Client: The target is a MoaD family protein from Heimdallarchaeum, possibly just one domain of it: MSSSLPSVTVLFYSKIKQLVGKKKIDLNSDSIEDLLQKLFTLFGRSLFDELMLDEGVIKPQWRIVVNGRNINLLSGLSTKLKGGDLIAIVPAIAGG

Here is the starting minibinder: DEEEAEISLAEKRRIIRSLLSRVRRLLRNPKVSAYIRNNLKFYLHFLSELVQEDDDRDFVRLVRNFSDVLRDIARAVA

The predicted pose of the binder on its target:
Amino acid sequence: MSSSLPSVTVLFYSKIKQLVGKKKIDLNSDSIEDLLQKLFTLFGRSLFDELMLDEGVIKPQWRIVVNGRNINLLSGLSTKLKGGDLIAIVPAIAGG
Amino acid sequence: DEEEAEISLAEKRRIIRSLLSRVRRLLRNPKVSAYIRNNLKFYLHFLSELVQEDDDRDFVRLVRNFSDVLRDIARAVA
Repeated sequence: MSSSLPSVTVLFYSKIKQLVGKKKIDLNSDSIEDLLQKLFTLFGRSLFDELMLDEGVIKPQWRIVVNGRNINLLSGLSTKLKGGDLIAIVPAIAGG
Repeated sequence: DEEEAEISLAEKRRIIRSLLSRVRRLLRNPKVSAYIRNNLKFYLHFLSELVQEDDDRDFVRLVRNFSDVLRDIARAVA
């Protein structure tokens, strides 16, 4: 919930940047799953439709990177966040 | 734009080429697991995009983060 959560920065690239209308945003969030819910609340269904196959599954053309590490090397959507973390949502190379 | 803030475009390109060289060297190392190798291939793509990062502070943070990741991988397979 609210103000006790760590402050993190999210960087947007490519079509996600166009849909969101900005390069970056600061949010309070303690996990990737919580972060995504907040982003979908802020930017709506078009962001969800571009990023997600369904609830809980990121489309394969996108990667989420926390401080340089792809979340699939971490805990996926359950990856915990700390204050000052830098999250990038980046197009992947298909078939990669 | 034309502001010479902290890092010129030429310097950004030089830094990224250095990181790409490190990624390519790791990709040739047979001790790198298939799982890590797939992530190194993704880094080739993402590092190529970073040269376009407008905010120099964000650029520096991303470069440092990736350099640390590459260093950790290199140490693990040394």

How does it sit?

Consultant: The structures and outcomes here are all model predictions, so experiments might show something different. The binder's second and third helices lie across the target's strands. Binder Phe42, Phe46 and Leu62 cover a largely nonpolar patch that includes target Leu11, Tyr13, Val65, Leu86 and Val90. Acidic residues in and just after the loop between those helices meet target Lys23 and Lys24, while binder Tyr35 and Asn39 rest on target Leu73.

Client: What happens if the first step combines Ser18Arg and Asp55Glu?

Consultant: The result is expected to be a stronger binder, and becomes the incumbent, the design to beat. Position 18, in the first helix, makes no steady target contact either way, and loop position 55 keeps its salt bridge to target Lys24. Binder Leu50 now packs on target Tyr13 and Pro91, and binder Glu53 pairs with target Lys17, though binder His45 and Glu53 each lose a hydrogen bond. Neither swap can be credited alone.

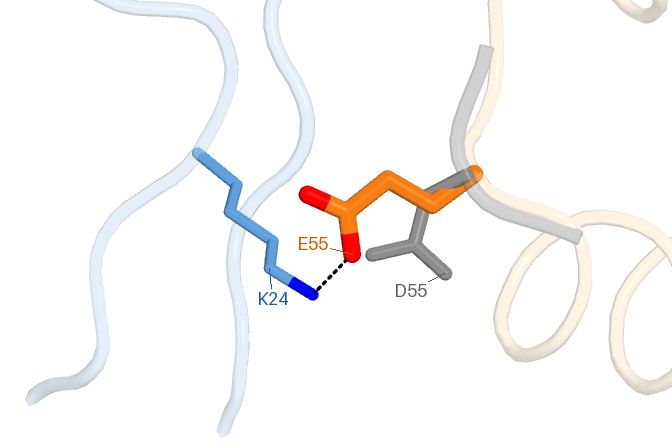
Asp55Glu beside target Lys24, with the old side chain gray, the new one orange and target residues blue. In every panel, a dashed line is a polar contact in that particular model; the discussion ignores those that don't recur across predictions.

Client: What about Asn65Asp, in the third helix?

Consultant: It is predicted to bind much worse. Either side chain packs on target Asn67, to which binder Arg61 gains a hydrogen bond, but the new Leu50 and Glu53 contacts disappear. The added charge may shift how the binder sits.

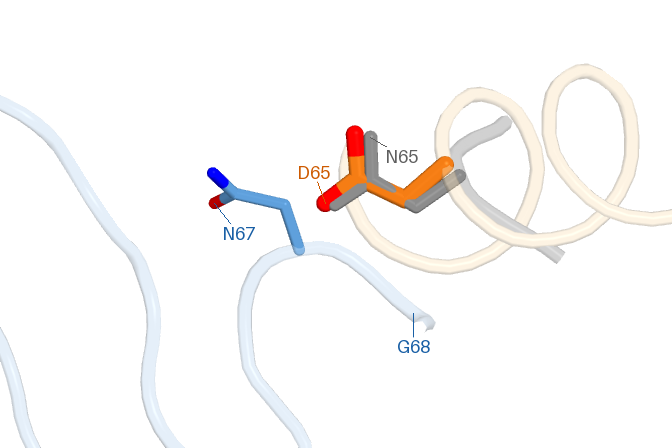
Asn65Asp with target Asn67 and Gly68.

Client: And Asp54Glu, in the loop?

Consultant: That is predicted to be deleterious. The incumbent's Asp54 hydrogen-bonds to target Tyr13 and forms a salt bridge with target Lys23, whereas glutamate finds no steady partner. Binder Glu53 takes over the bond to that tyrosine, but its salt bridge and Leu50's packing go. The charge is unchanged, so length seems to matter.

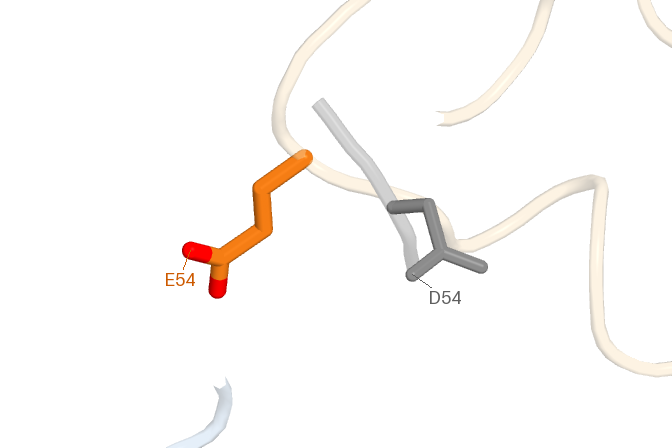
Asp54Glu, with the earlier binder laid onto the new pose and no target residue near enough to draw.

Client: How does Tyr35Leu fare, in the second helix?

Consultant: It is predicted to stabilize the complex, so Leu35 joins the incumbent. Tyrosine touches target Leu73 and hydrogen-bonds to the backbone of target Asn72. Leucine keeps only the Leu73 contact, while binder Asp58 gains packing on target Lys24. A compact nonpolar group may fit this spot well enough to make the hydrogen bond dispensable.

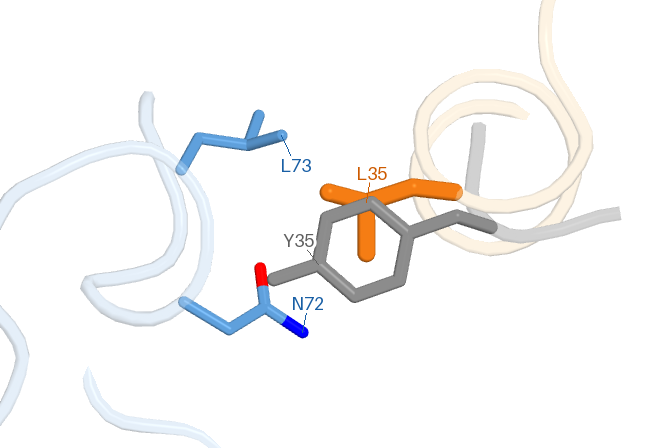
Tyr35Leu with target Asn72 and Leu73.

Client: Suppose Asn65Asp comes back, now alongside Leu35?

Consultant: Again, a much weaker binder is expected. Packing on target Asn67 persists, binder Arg61 bonds to that residue, and binder Glu55 gains a salt bridge to target Lys23. The Leu50 and Glu53 contacts vanish as before, and the gains apparently do not compensate.

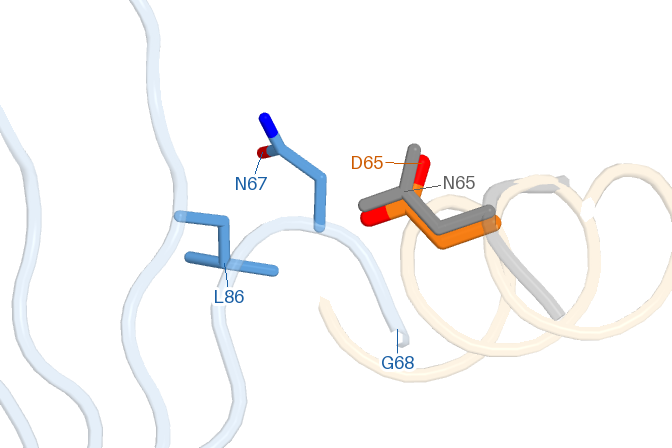
Asn65Asp with target Asn67, Gly68 and Leu86.

Client: What about Glu55Asp, Asp58Tyr, Arg61Ser and Asn65Leu together?

Consultant: That step is predicted to be strongly deleterious, with no reliable placement of the binder. In the incumbent, these positions supply salt bridges to target Lys24, a hydrogen bond to the backbone of target Gly84, and packing on target Leu11, Leu86 and Asn67. No single swap can be blamed.

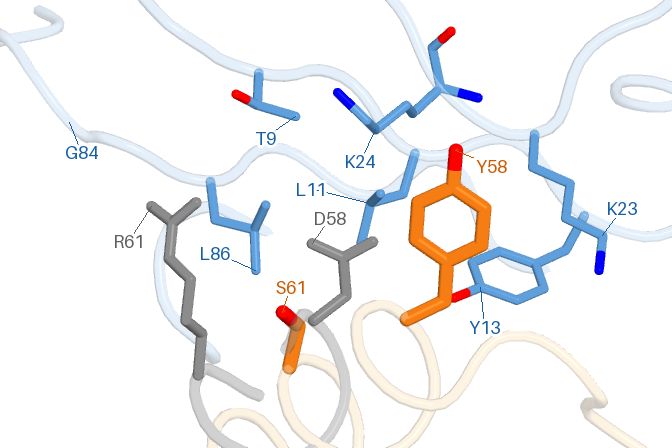
Asp58Tyr and Arg61Ser amid target Leu11, Lys24, Gly84, Leu86 and their neighbors.

Client: And His45Gly?

Consultant: The prediction is neutral, so the incumbent stays. Histidine, in the second helix, packs on target Ile93, while glycine only grazes target Ala94. That contact near the end of the target chain seems to contribute little.

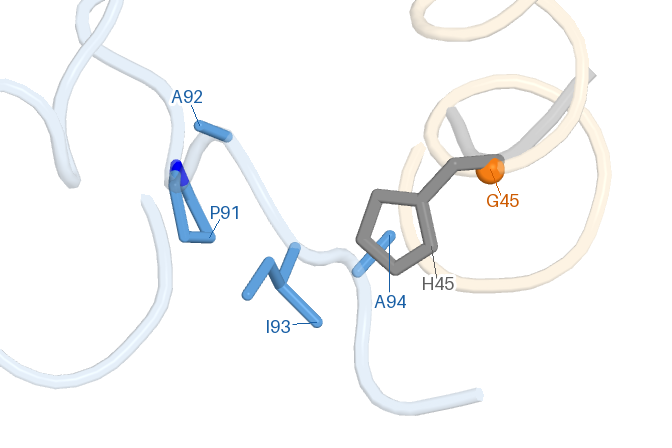
His45Gly beside target Pro91, Ala92, Ile93 and Ala94.

Client: How about Glu55Arg with Asp72Glu?

Consultant: Together they are predicted to destabilize the complex badly. Position 72, in the third helix, keeps its salt bridge to target Arg69. But Arg55 replaces an attraction to target Lys24 with a like charge, binder Arg57 also ends up near that lysine, and the Leu50 and Glu53 contacts go. Repulsion is the likely cause, though the swaps are not separated.

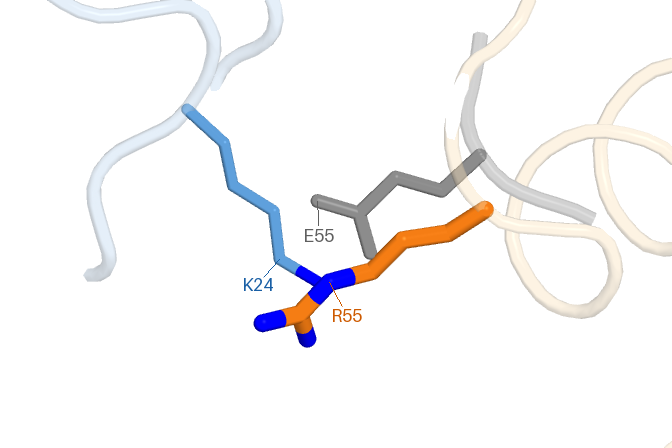
Glu55Arg beside target Lys24.

Client: What do Glu49Met, Glu55Asp, Asp58Val and Asn65Asp do as a set?

Consultant: This design is predicted to bind better, and all four swaps enter the incumbent. Glu49, in the second helix, has no steady partner, whereas methionine packs on target Tyr13. Val58, in the third, keeps the contact with target Leu11 and leaves the salt bridge with target Lys24 to Asp55. Asp65 still touches target Asn67. Binder Arg61 bonds to that asparagine, and binder Asn39 and Phe46 gain packing on target Asn70 and Ala88, respectively.

Client: How does that square with Asn65Asp alone?

Consultant: Its effect appears to depend on its neighbors. The Leu50 and Glu53 contacts are lost here too, but Met49 may make up for them, and removing Asp58 may ease the crowding of negative charge. No variant isolates those explanations.

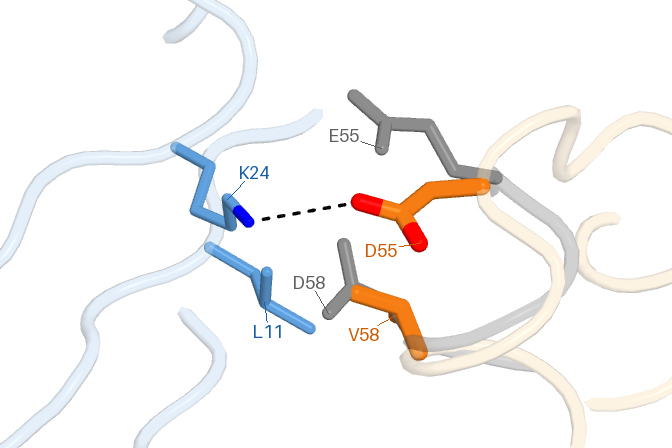
Asp58Val and Glu55Asp with target Leu11 and Lys24.

Client: What about Phe42Asp, His45Ile, Asp54Tyr and Asp72Tyr?

Consultant: Expect a far weaker binder. Asp42 gains a salt bridge to target Arg63 but gives up the ring's packing on target Val65 and Val90. Ile45 shifts contact from target Ala94 to Ala92 and Ile93. The tyrosines forfeit the salt bridges to target Lys23 and Arg69. Any of these losses could contribute.

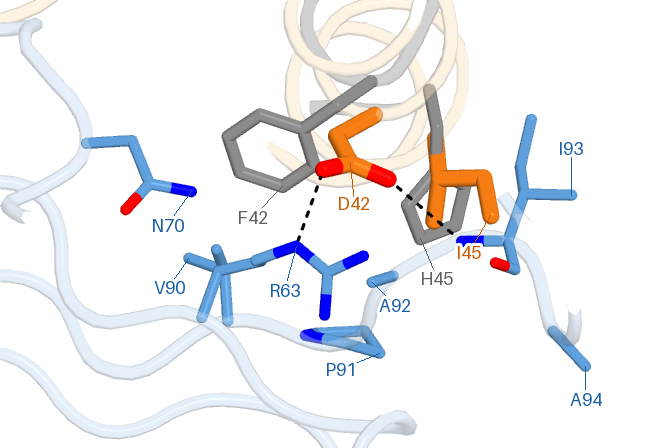
Phe42Asp and His45Ile with nearby target residues, including Arg63, Val90 and Ile93.

Client: And Arg61Asn alone?

Consultant: It is predicted to be highly deleterious. From the third helix, arginine hydrogen-bonds to target Asn67 and the backbone of target Gly84. Asparagine keeps only the packing on target Leu86, and binder Asn39 loses its packing on target Asn70. The shorter side chain probably cannot reach both hydrogen-bond partners.

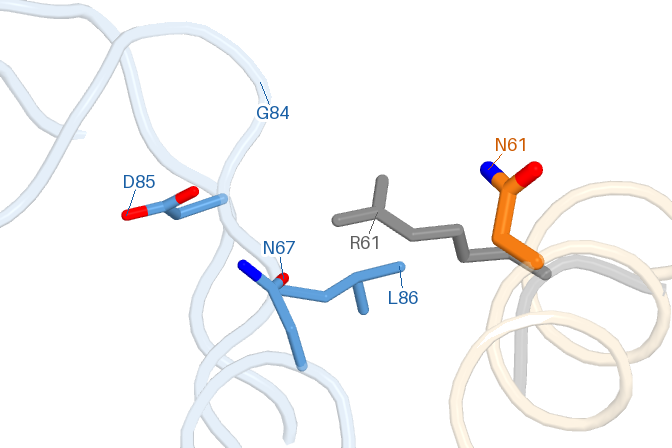
Arg61Asn with target Asn67, Gly84, Asp85 and Leu86.

Client: How does Ile36Val with Lys41Arg compare?

Consultant: No real change in binding is predicted, and the incumbent stands. Both sit in the second helix. Valine only brushes target Leu73, where isoleucine packs, and position 41 has no steady target contact either way.

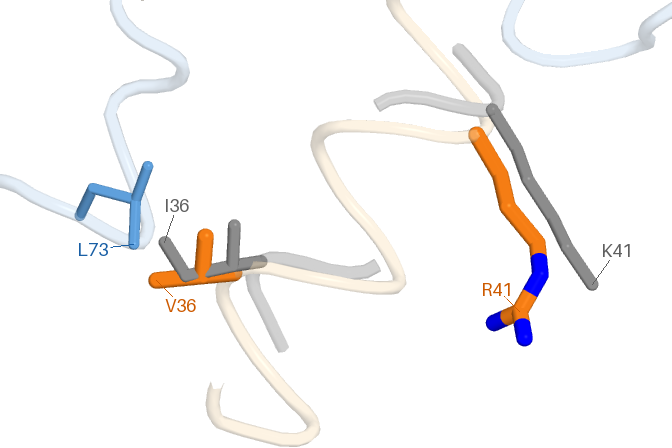
Ile36Val and Lys41Arg, shown with target Leu73.

Client: Suppose we take Leu35Phe, Phe46Trp, Asp65Trp and Phe66His?

Consultant: They are predicted to destabilize the complex greatly. Each position keeps its partners, including target Tyr13, Ala88 and Val90 for Trp46, and Phe35 adds target Asn72. Yet binder Ile36 and Asn39 lose packing, and binder Arg61 loses its bond to target Asn67. Larger rings may push neighbors off the surface, but the culprit is unclear.

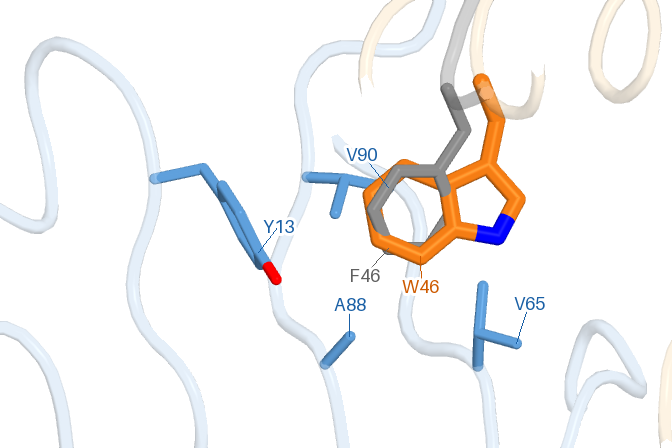
Phe46Trp with target Tyr13, Val65, Ala88 and Val90.

Client: What about Asn39Ser with Asp65Leu?

Consultant: That pair is predicted to bind far worse. Asn39 hydrogen-bonds to target Asn70 and Asn72 and packs on target Leu73, while serine hardly reaches the surface. Leu65 adds contact with target Leu86, but binder Arg61 again loses target Asn67. The extra nonpolar contact seems a poor trade for those hydrogen bonds.

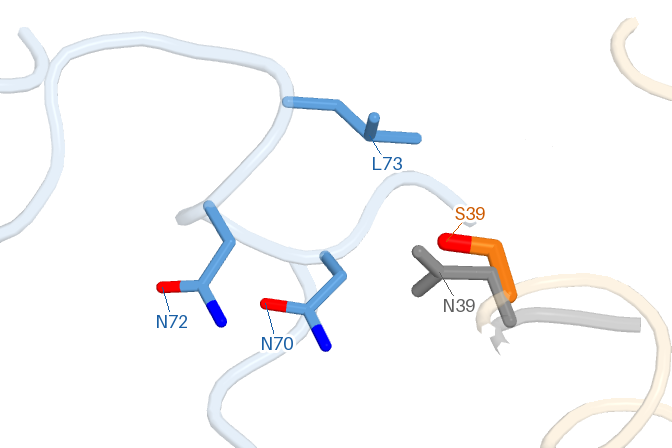
Asn39Ser with target Asn70, Asn72 and Leu73.

Client: And His45Gly with Asp65Ala?

Consultant: A much weaker binder is expected. Glycine loosens the contact with target Ala94, and alanine still packs on target Asn67, so the contacts explain little. Since His45Gly is neutral in an earlier design, suspicion falls on losing Asp65, which might help position binder Arg61.

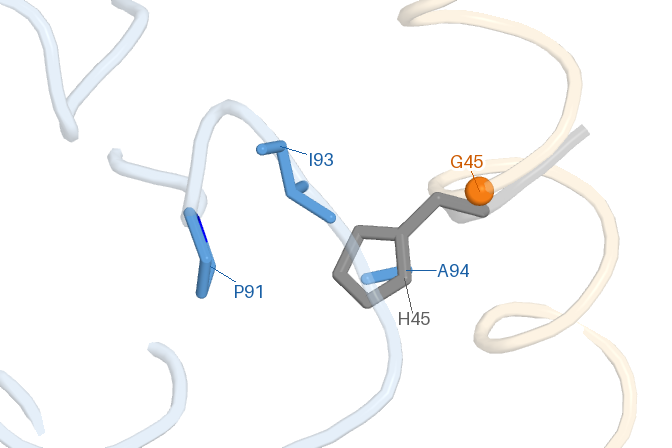
His45Gly with target Pro91, Ile93 and Ala94.

Client: What does Arg61Phe do?

Consultant: It is predicted to be severely deleterious, leaving the binder's position uncertain. A phenyl ring cannot make arginine's hydrogen bonds to target Asn67 and Gly84. Together with Arg61Asn, this suggests the site needs both reach and hydrogen-bond donors.

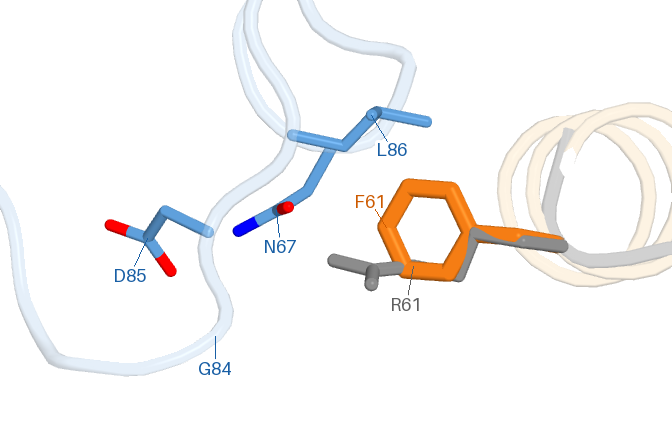
Arg61Phe laid onto the earlier design's pose, with target Asn67, Gly84, Asp85 and Leu86.

Client: And Asp54Val?

Consultant: That swap is predicted to destabilize the complex sharply. The salt bridge to target Lys23 gives way to a glancing touch on target Tyr13. Considering Asp54Glu too, this loop position seems to need a side chain that is both short and acidic.

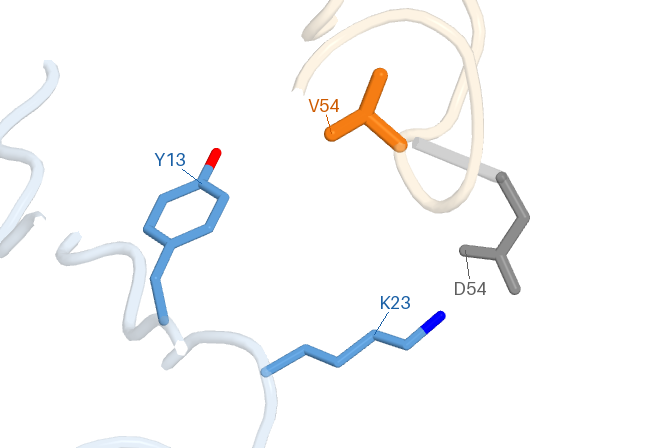
Asp54Val with target Tyr13 and Lys23.

Client: How about His45Phe, Asp55Trp, Phe66Tyr and Val69Ile?

Consultant: The combination is predicted to bind much worse, and no trustworthy arrangement emerges. All four enlarge side chains that touch the target, at its Ala94, Lys24, Gly68 and Arg69, and Trp55 cannot form a salt bridge. Crowding or lost charge could be responsible.

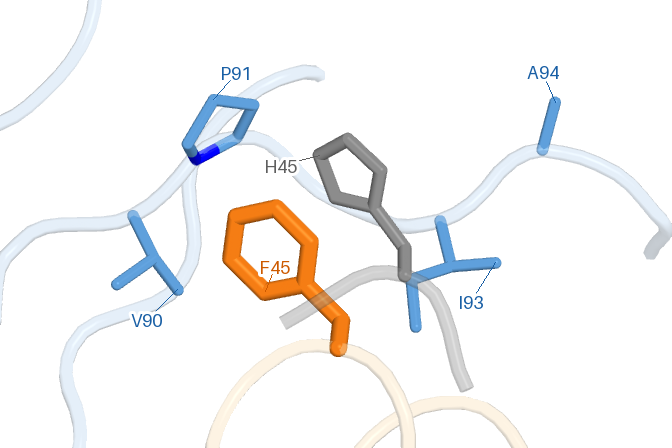
His45Phe with target Val90, Pro91, Ile93 and Ala94.

Client: What about Ile36Leu?

Consultant: It is predicted to be neutral, leaving the incumbent in place. Leucine packs on target Leu73 as isoleucine does, so this position appears to tolerate similar nonpolar shapes.

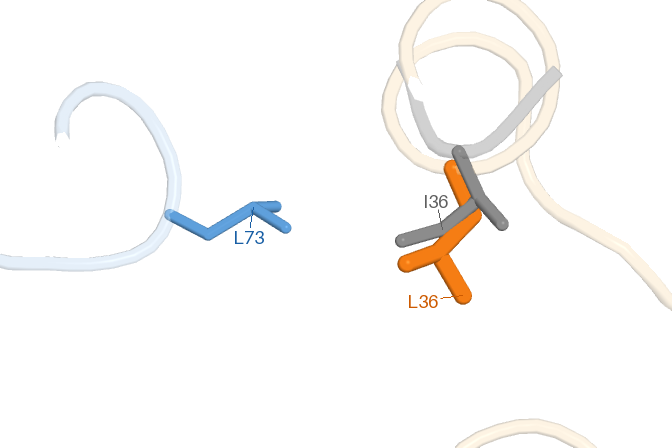
Ile36Leu beside target Leu73.

Client: Which design comes out best overall?

Consultant: The incumbent from step nine, which is predicted to bind far better than the start and has a confidently modelled interface. It carries Ser18Arg, Tyr35Leu, Glu49Met, Asp58Val and Asn65Asp, with position 55 back at aspartate.

Its sequence is: DEEEAEISLAEKRRIIRRLLSRVRRLLRNPKVSALIRNNLKFYLHFLSMLVQEDDDRVFVRLVRDFSDVLRDIARAVA

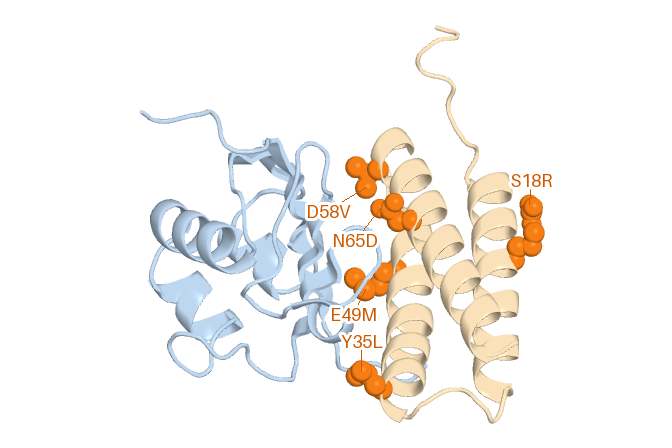
The whole final complex, with the target pale blue, the binder pale orange and side chains that differ from the start as orange spheres.

Client: So what does this target want from a binder?

Consultant: The predictions favor a nonpolar center, with binder Phe42, Phe46, Met49, Val58 and Leu62 covering the target's strands, and Leu35 against target Leu73. Around it they favor well-placed polar groups: binder Arg61 reaching target Asn67 and Gly84, binder Asp54 at target Lys23, and an acid at position 55 facing target Lys24. Binder Asp65 is favored only with the swaps that accompany it.

Binder Asn39 and Asp72 also look worth keeping for their hydrogen bonds and salt bridge, though neither is changed alone. Positions 36, 41 and 45 appear more forgiving. The predictions argue against replacing Arg61 or Asp54, putting positive charge near target Lys24, or adding several bulky side chains to the interface at once.